# Side-chain substitutions in a minibinder against PRL2-8

The target was PRL2-8: MSTLPVFRWHLAPDGYATRRQLRARDLRPGGQDVAAQLERPRRRGRPPLVAYLYRVDLAKPVRPMTAGRWRAHAAMMRARRTCPECHRDAGYVIPPTLGTCVTCAYPEEQRAA

The starting binder was: GEEDEIELLNEIAIEQIMELIRQGKIKEAQILYKQLRKDPDFLQAVIEYEDPEDIIDYLEEEE

In silico complex, binder last:
């Protein structure tokens, strides 16, 4: 039974990178499977944090965003920030699992303040 | 592609949570984080962010 290699936080060998590390180099995973994991223990006995690593030699270049794609993205973000209940711009993307801004979802907590 | 757009959305969401924290809206940030972390791609973006232990422990603290 194969398992992915696991490295400790900050100790991944050259040739492995997280999605964030790849993006900093204008790369993306490009459809490859996760190649390894980084693991870090947490305080208070919580489960460790696990980040996924990808192979740099299999990574693909990030494609440029066109002006049209940027405009479409901005419009989508504005819609995603707008609360469907109170119709205000919440200032953050509303999670689908919450469905409204936090103020609408938890009005008693906002009033108690 | 889509891969790049998802990552961009997640980074924006992290920055929006950090802004709520800067504004002193800690409970809002916690509520928002707890909903967003249900998405594994978002959780990976947070874990990869700068000093993820500080962010995750702070936002997961109980009342």
């Amino acid at each position: 039974m194969s398992t992915l290699p696991v490295f400790r936080w900050h100790l991944a060998p050259d040739g492995y990178a997280t999605r964030r590390q790849l993006r900093a180099r204008d790369l993306r995973p490009g459809g490859q499977d996760v190649a390894a994991q980084l693991e870090r223990p947490r305080r208070r006995g919580r489960p460790p944090l696990v980040a996924y690593l990808y192979r740099v030699d299999l990574a693909k270049p990030v494609r440029p965003m066109t002006a049209g794609r940027w405009r479409a993205h901005a419009a989508m973000m504005r819609a995603r920030r707008t609360c469907p209940e109170c119709h205000r711009d919440a200032g953050y993307v509303i999670p689908p699992t919450l469905g409204t801004c936090v103020t609408c979802a938890y009005p008693e907590e906002q009033r108690a303040a | 592609g889509e891969e790049d757009e998802i990552e961009l959305l997640n980074e924006i969401a992290i920055e929006q949570i950090m802004e709520l924290i800067r504004q002193g809206k800690i409970k809002e940030a916690q509520i928002l984080y707890k909903q967003l972390r249900k998405d594994p791609d978002f959780l990976q973006a947070v874990i990869e962010y700068e000093d993820p232990e500080d962010i995750i422990d702070y936002l997961e603290e109980e009342e």

All structures and binding outcomes here were predicted by computation, and none came from an assay.

## Glutamate 5 to aspartate and glutamate 28 to glutamine

In the starting binder, the first baseline, Glu5 in helix 1 formed a salt bridge with target Arg69, and Glu28 in helix 2 lay against target Val102. With both substituted, predicted binding was essentially unaffected, so the baseline stayed. Both contacts survived, and Asp5 also paired with target Arg63, while binder Asp57 lost its bridge to target Arg43.

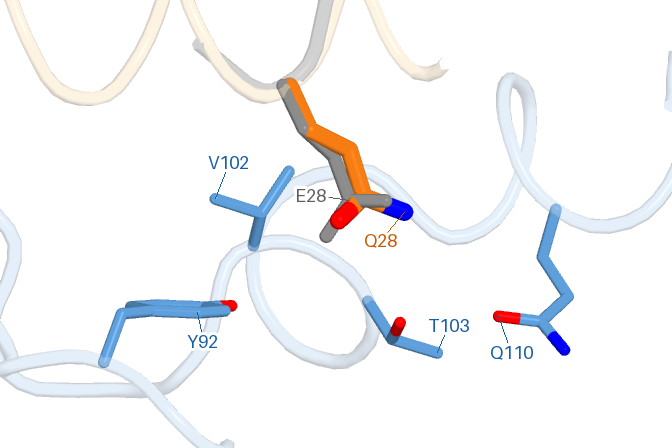
Glutamate 28 to glutamine, with the old side chain in gray, the new in orange, and target residues including Tyr92 and Val102 in blue. The close-ups each come from a single predicted structure, whose polar contacts are dashed; a bond that most other predictions lack is treated as absent in the text.

## Tyrosine 49 to tryptophan

Binder Tyr49, in a loop, rested on target Arg20. When tryptophan was tried, modelled binding held steady, and tyrosine was retained. The larger ring met the same arginine, apparently to no added benefit.

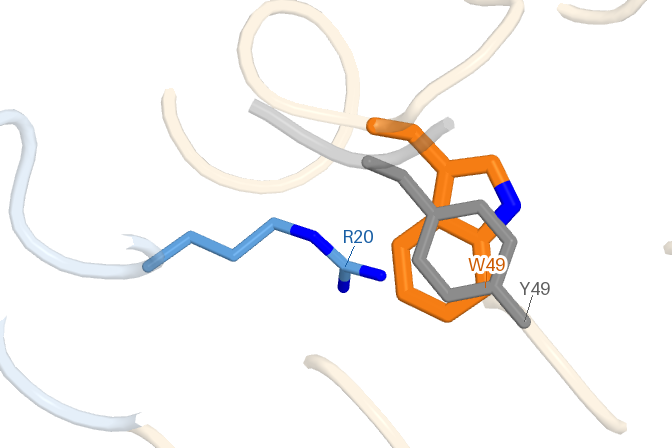
Tyrosine 49 to tryptophan, beside target Arg20.

## Leucine 32 to lysine

Leu32, in the binder's second helix, sat against target Tyr92 and Pro95. Lysine was modelled here, appeared to impair binding severely, and was discarded. The mutant could not be placed reliably on the target, plausibly because a charge is costly to bury against these largely nonpolar rings.

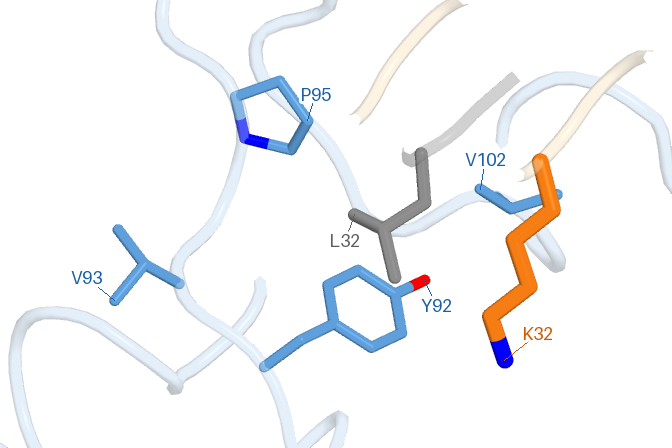
Leucine 32 to lysine, with target Tyr92, Val93, Pro95 and Val102.

## Glutamate 28 to isoleucine

This substitution made binder Glu28, next to target Val102, nonpolar. The predicted interaction was about the same, and the baseline stood. Ile28 touched target Tyr92 and Gln110 as well as Val102, a reminder that extra contacts need not improve a design.

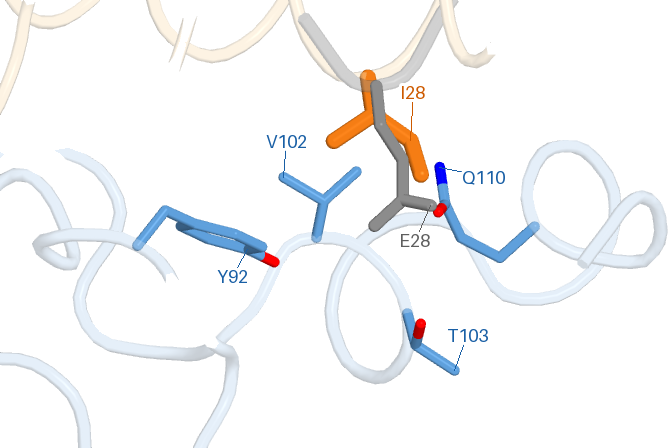
Glutamate 28 to isoleucine, near target Tyr92, Val102 and Gln110.

## Isoleucine 47 to leucine

Binder Ile47, in helix 3, lay along a target strand at Leu49, Val50 and Ala51. On trying leucine, computed binding dropped, so isoleucine stayed. Leu47 gained a backbone hydrogen bond to target Arg40 but left Val50, and binder Ile56 lost touch with target Leu49. Isoleucine branches closer to the backbone, a shape that probably fitted this strand better.

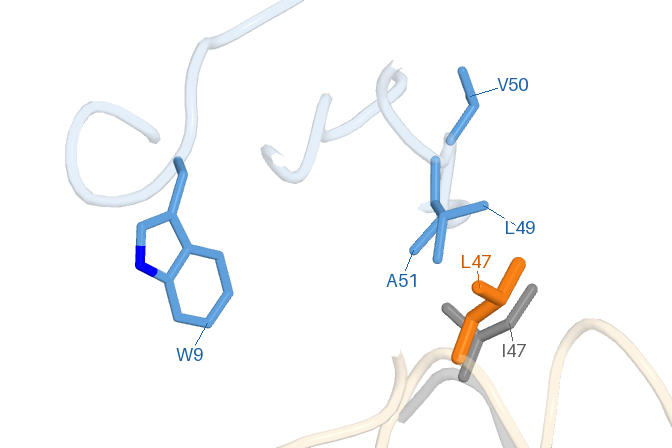
Isoleucine 47 to leucine, with target Leu49, Val50 and Ala51.

## Glutamate 7 to tyrosine and tyrosine 49 to leucine

Binder Glu7, in helix 1, touched target Arg23, while binder Tyr49 leaned on target Arg20. Modelled together, the substitutions appeared to enhance binding, and this mutant became the baseline.

Tyr7 lay against target Arg19 and Arg23, whereas the new leucine only grazed target Trp9 and Arg20. Binder Asp4 gained a salt bridge to target Arg23 and binder Glu48 a hydrogen bond to the target's Arg19 backbone, though binder Glu5 lost its bridge. Aromatic rings stack well on arginine, which may explain the gain, but neither substitution was tested alone.

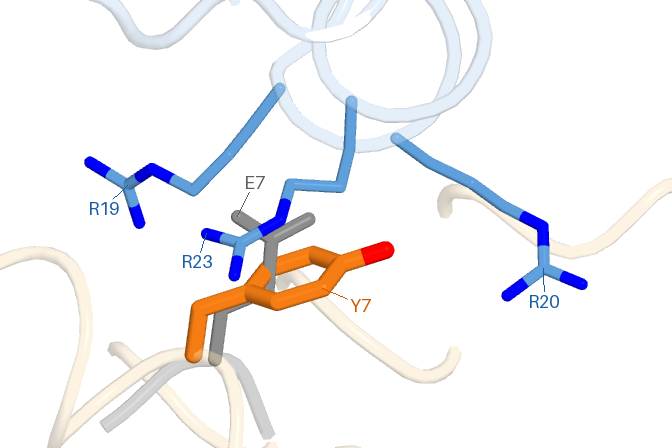
Glutamate 7 to tyrosine, with target Arg19, Arg20 and Arg23.

## Glutamine 16 to asparagine

Binder Gln16, in helix 1, touched target Tyr92 and hydrogen-bonded to the backbone of target Val93. With asparagine, the interaction was predicted to be favoured, and the substitution was carried forward. Asn16 kept both contacts, and binder Leu9 now reached Val93, although binder Glu61 lost its bridge to target Arg44. The shorter amide may have drawn the helix closer to this target loop.

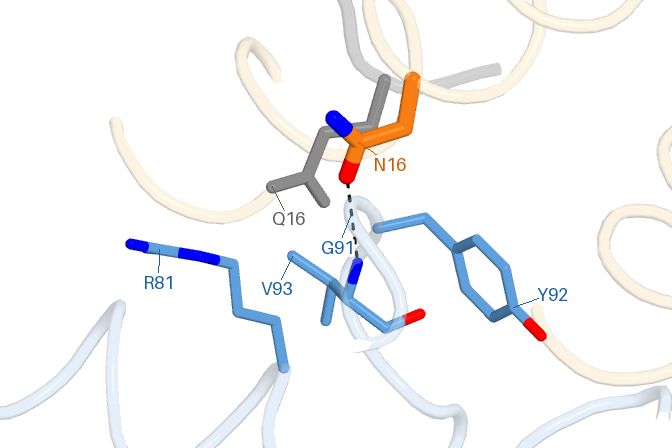
Glutamine 16 to asparagine, beside target Gly91, Tyr92 and Val93.

## Glutamate 3 to arginine and leucine 32 to tyrosine

Binder Glu3, in helix 1, paired with target Arg19 and Arg28 and hydrogen-bonded to the Gly30 backbone. Binder Leu32 touched target Tyr92, Pro95 and Val102. When both were replaced, predicted binding fell sharply, and the mutant was dropped.

Arg3 merely brushed Arg19. Tyr32 hydrogen-bonded to the backbone of target Val93, while binder Asn16 lost its own bond there. Charge repulsion at position 3, crowding at position 32, or both could have been responsible.

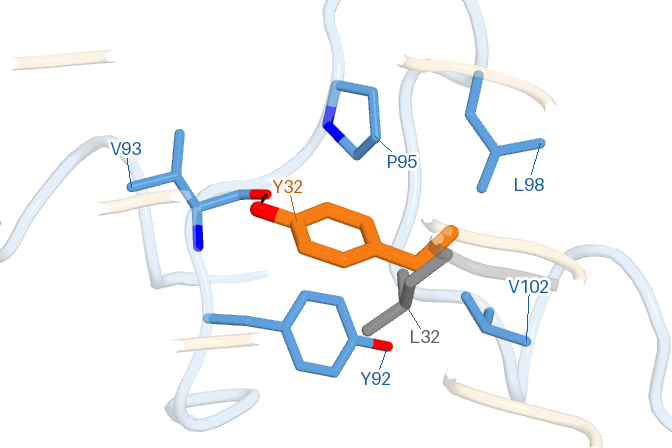
Leucine 32 to tyrosine, among target Tyr92, Val93, Pro95 and Val102.

## Glutamate 53 to isoleucine

Binder Glu53, in helix 4, only skimmed target Arg40, Pro41, Arg42 and Leu49. Isoleucine, once modelled, appeared to leave binding unaffected and was not kept. It settled against target Leu49, a contact that seemingly added little.

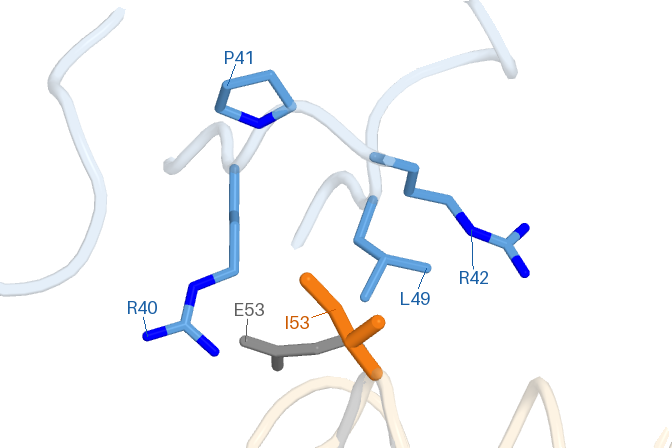
Glutamate 53 to isoleucine, near target Arg40, Pro41, Arg42 and Leu49.

## Aspartate 4 to alanine and aspartate 51 to glutamate

Binder Asp4, in helix 1, bridged to target Arg23 and hydrogen-bonded to the Arg63 backbone. Asp51, in a binder loop, hardly reached target Arg40. In the double mutant, the predicted interaction was little changed, and the baseline remained. Ala4 gave up both polar contacts, and Glu51 stayed marginal. Either Asp4 contributed little, or new contacts, such as binder Asp41 pairing with target Arg19, compensated.

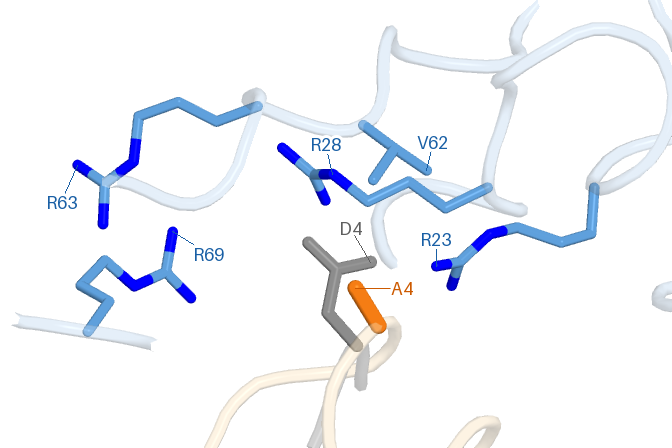
Aspartate 4 to alanine, with target Arg23, Val62 and Arg63.

## Lysine 27 to tyrosine

Lys27, in the binder's second helix, had no stable target partner in the baseline. Tyrosine was tried and set aside, as computed binding held level. It lay against target Glu109 and Gln110 and hydrogen-bonded to the former. These contacts did not explain the flat result.

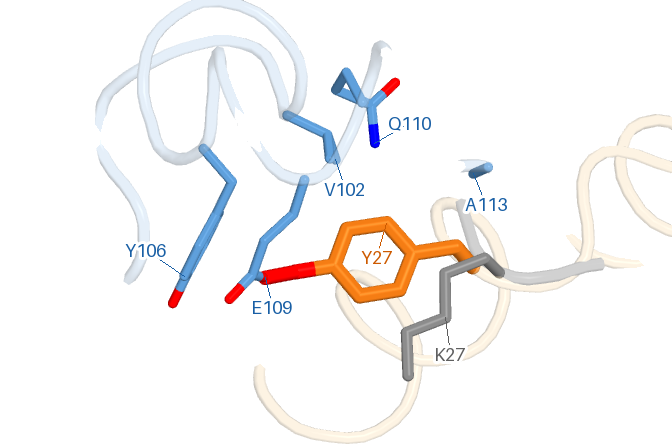
Lysine 27 to tyrosine, near target Tyr106, Glu109 and Gln110.

## Leucine 8 to methionine

Binder Leu8, in helix 1, rested on target His73. Modelling methionine suggested no real effect on binding, so leucine stayed. Met8 kept His73 and reached target Met65, and the two nonpolar side chains seemed to serve about equally.

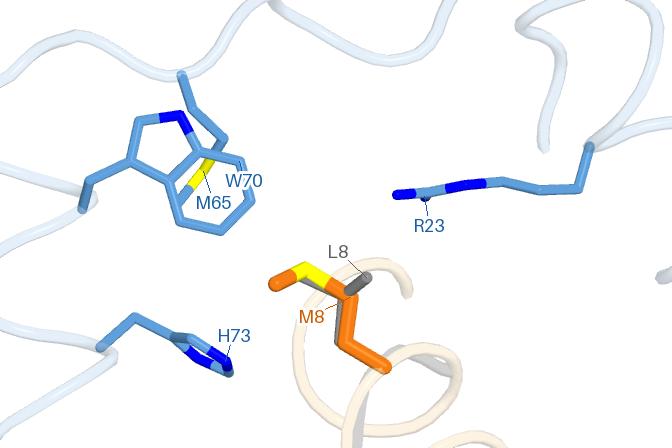
Leucine 8 to methionine, with target Met65, Trp70 and His73.

## Aspartate 51 to glutamate

Binder Asp51, at the fringe of target Arg40, was now substituted alone. The interaction was predicted to be unaffected, leaving the baseline in place. Glu51 found no lasting partner, suggesting that this position mattered little.

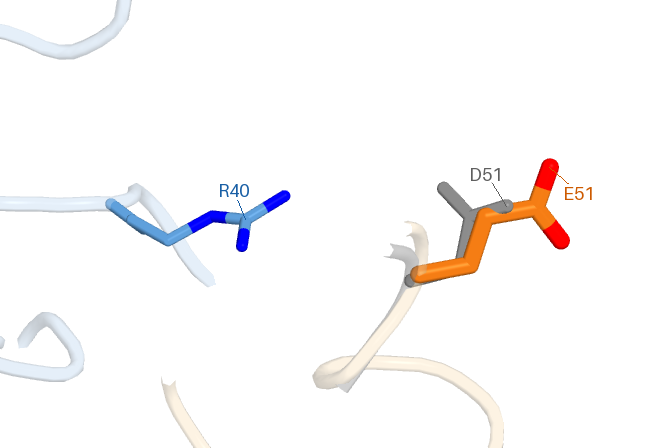
Aspartate 51 to glutamate, near target Arg40.

## Asparagine 16 to valine

Binder Asn16 touched target Tyr92 and bonded to the Val93 backbone. With valine tried instead, modelled binding declined, and asparagine was retained. Val16 contacted target Gly91 and Tyr92, but its side chain could not make the hydrogen bond shared by asparagine and glutamine, a likely cause of the loss.

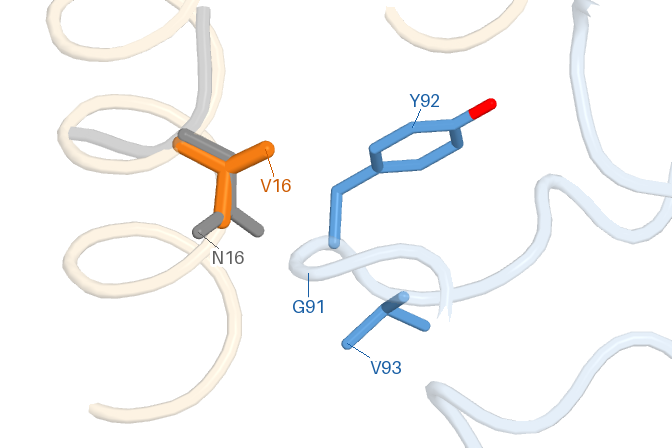
Asparagine 16 to valine, beside target Gly91, Tyr92 and Val93.

## Aspartate 54 to glutamate

Binder Asp54, in helix 4, formed a salt bridge with target Arg43. The longer acid appeared to leave modelled binding as it was and was not adopted. Glu54 made the same bridge, probably because the flexible arginine could accommodate either length.

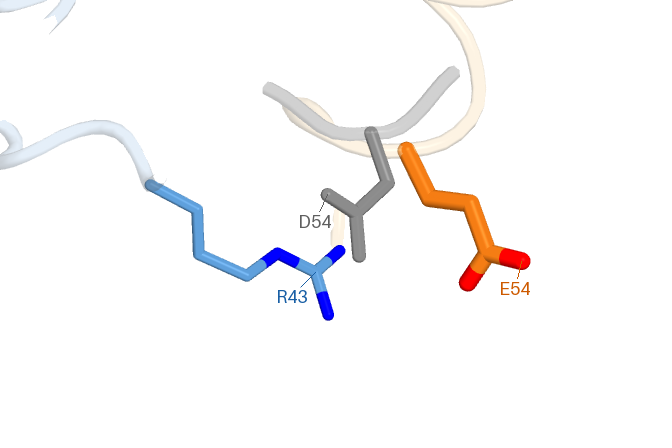
Aspartate 54 to glutamate, beside target Arg43.

## Glutamate 3 to aspartate and leucine 49 to arginine

Binder Glu3 engaged target Arg19, Arg28 and Gly30, while the backbone of binder Leu49 hydrogen-bonded to target Arg40. Under these two substitutions, predicted binding was about the same, and neither was kept. Asp3 held Arg28 and Gly30 but lost Arg19. Arg49 came close to the like charge of target Arg20 yet preserved the backbone bond, which may explain why it was tolerated.

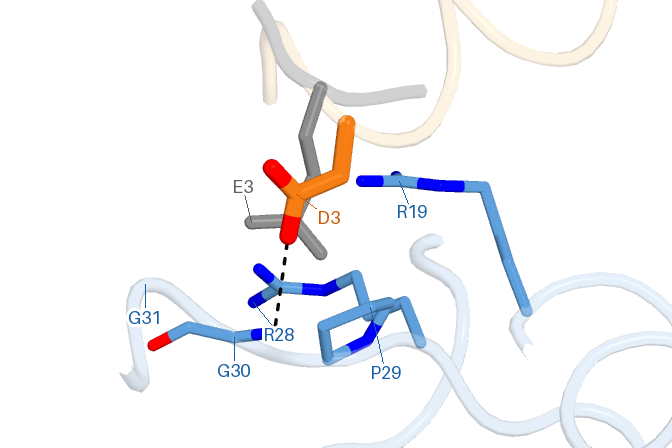
Glutamate 3 to aspartate, with target Arg19, Arg28 and Gly30.

## Aspartate 4 to glutamate

Binder Asp4 paired with target Arg23 and bonded to the Arg63 backbone. When glutamate was tried, computed binding rose, making this mutant the baseline. Glu4 kept the backbone bond, traded Arg23 for salt bridges with target Arg28 and Arg63, and lay against target Val62. Binder Leu8 also reached target Trp70. Since alanine had been tolerated in a double mutant, aspartate may have been too short to make full use of this basic patch.

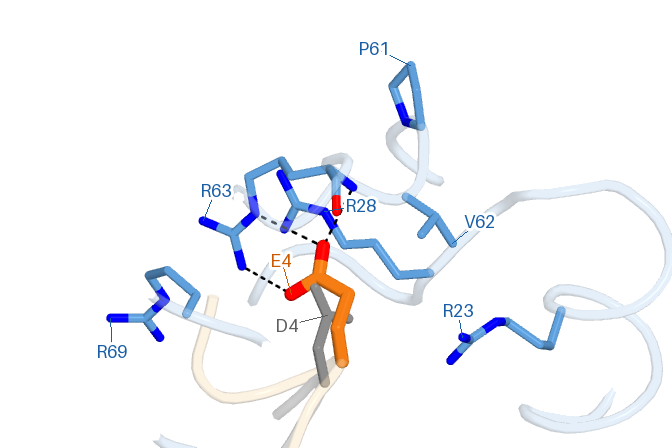
Aspartate 4 to glutamate, among target Arg23, Arg28, Val62 and Arg63.

## The resulting design

The best design was this last baseline: GEEEEIYLLNEIAIENIMELIRQGKIKEAQILYKQLRKDPDFLQAVIELEDPEDIIDYLEEEE

It combined aspartate 4 to glutamate, glutamate 7 to tyrosine, glutamine 16 to asparagine and tyrosine 49 to leucine. Its interface was modelled with confidence, and its predicted binding was far better than the starting binder's.

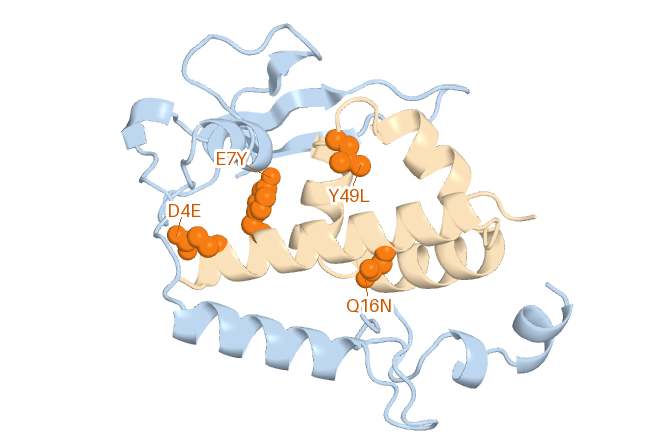
The final complex, with the target in pale blue, the binder in pale orange and the substituted side chains as orange spheres.

## What PRL2-8 wants from a binder

The predictions favoured an acidic binder against this arginine-rich target. In helix 1, that meant either acid at position 3 and the reach of glutamate at position 4, facing target Arg28 and Arg63. Tyrosine at position 7 lay on target Arg19, Arg20 and Arg23, although its benefit was seen only together with leucine at position 49. In helix 4, acids at positions 54, 57 and 60 faced the target loop bearing Arg42 and Arg43.

Elsewhere, the predictions favoured a close fit: a short amide at binder position 16 to bond with the target's Val93 backbone, leucine at 32 against target Tyr92 and Pro95, and isoleucine at 47 along the target strand from Leu49 to Ala51. Binder positions 8, 27, 28, 49, 51, 53 and 54 tolerated the single substitutions tried without gaining from them.

The changes to avoid, by these predictions, were valine at 16, leucine at 47 and, above all, lysine at 32 or the combination of arginine at 3 with tyrosine at 32.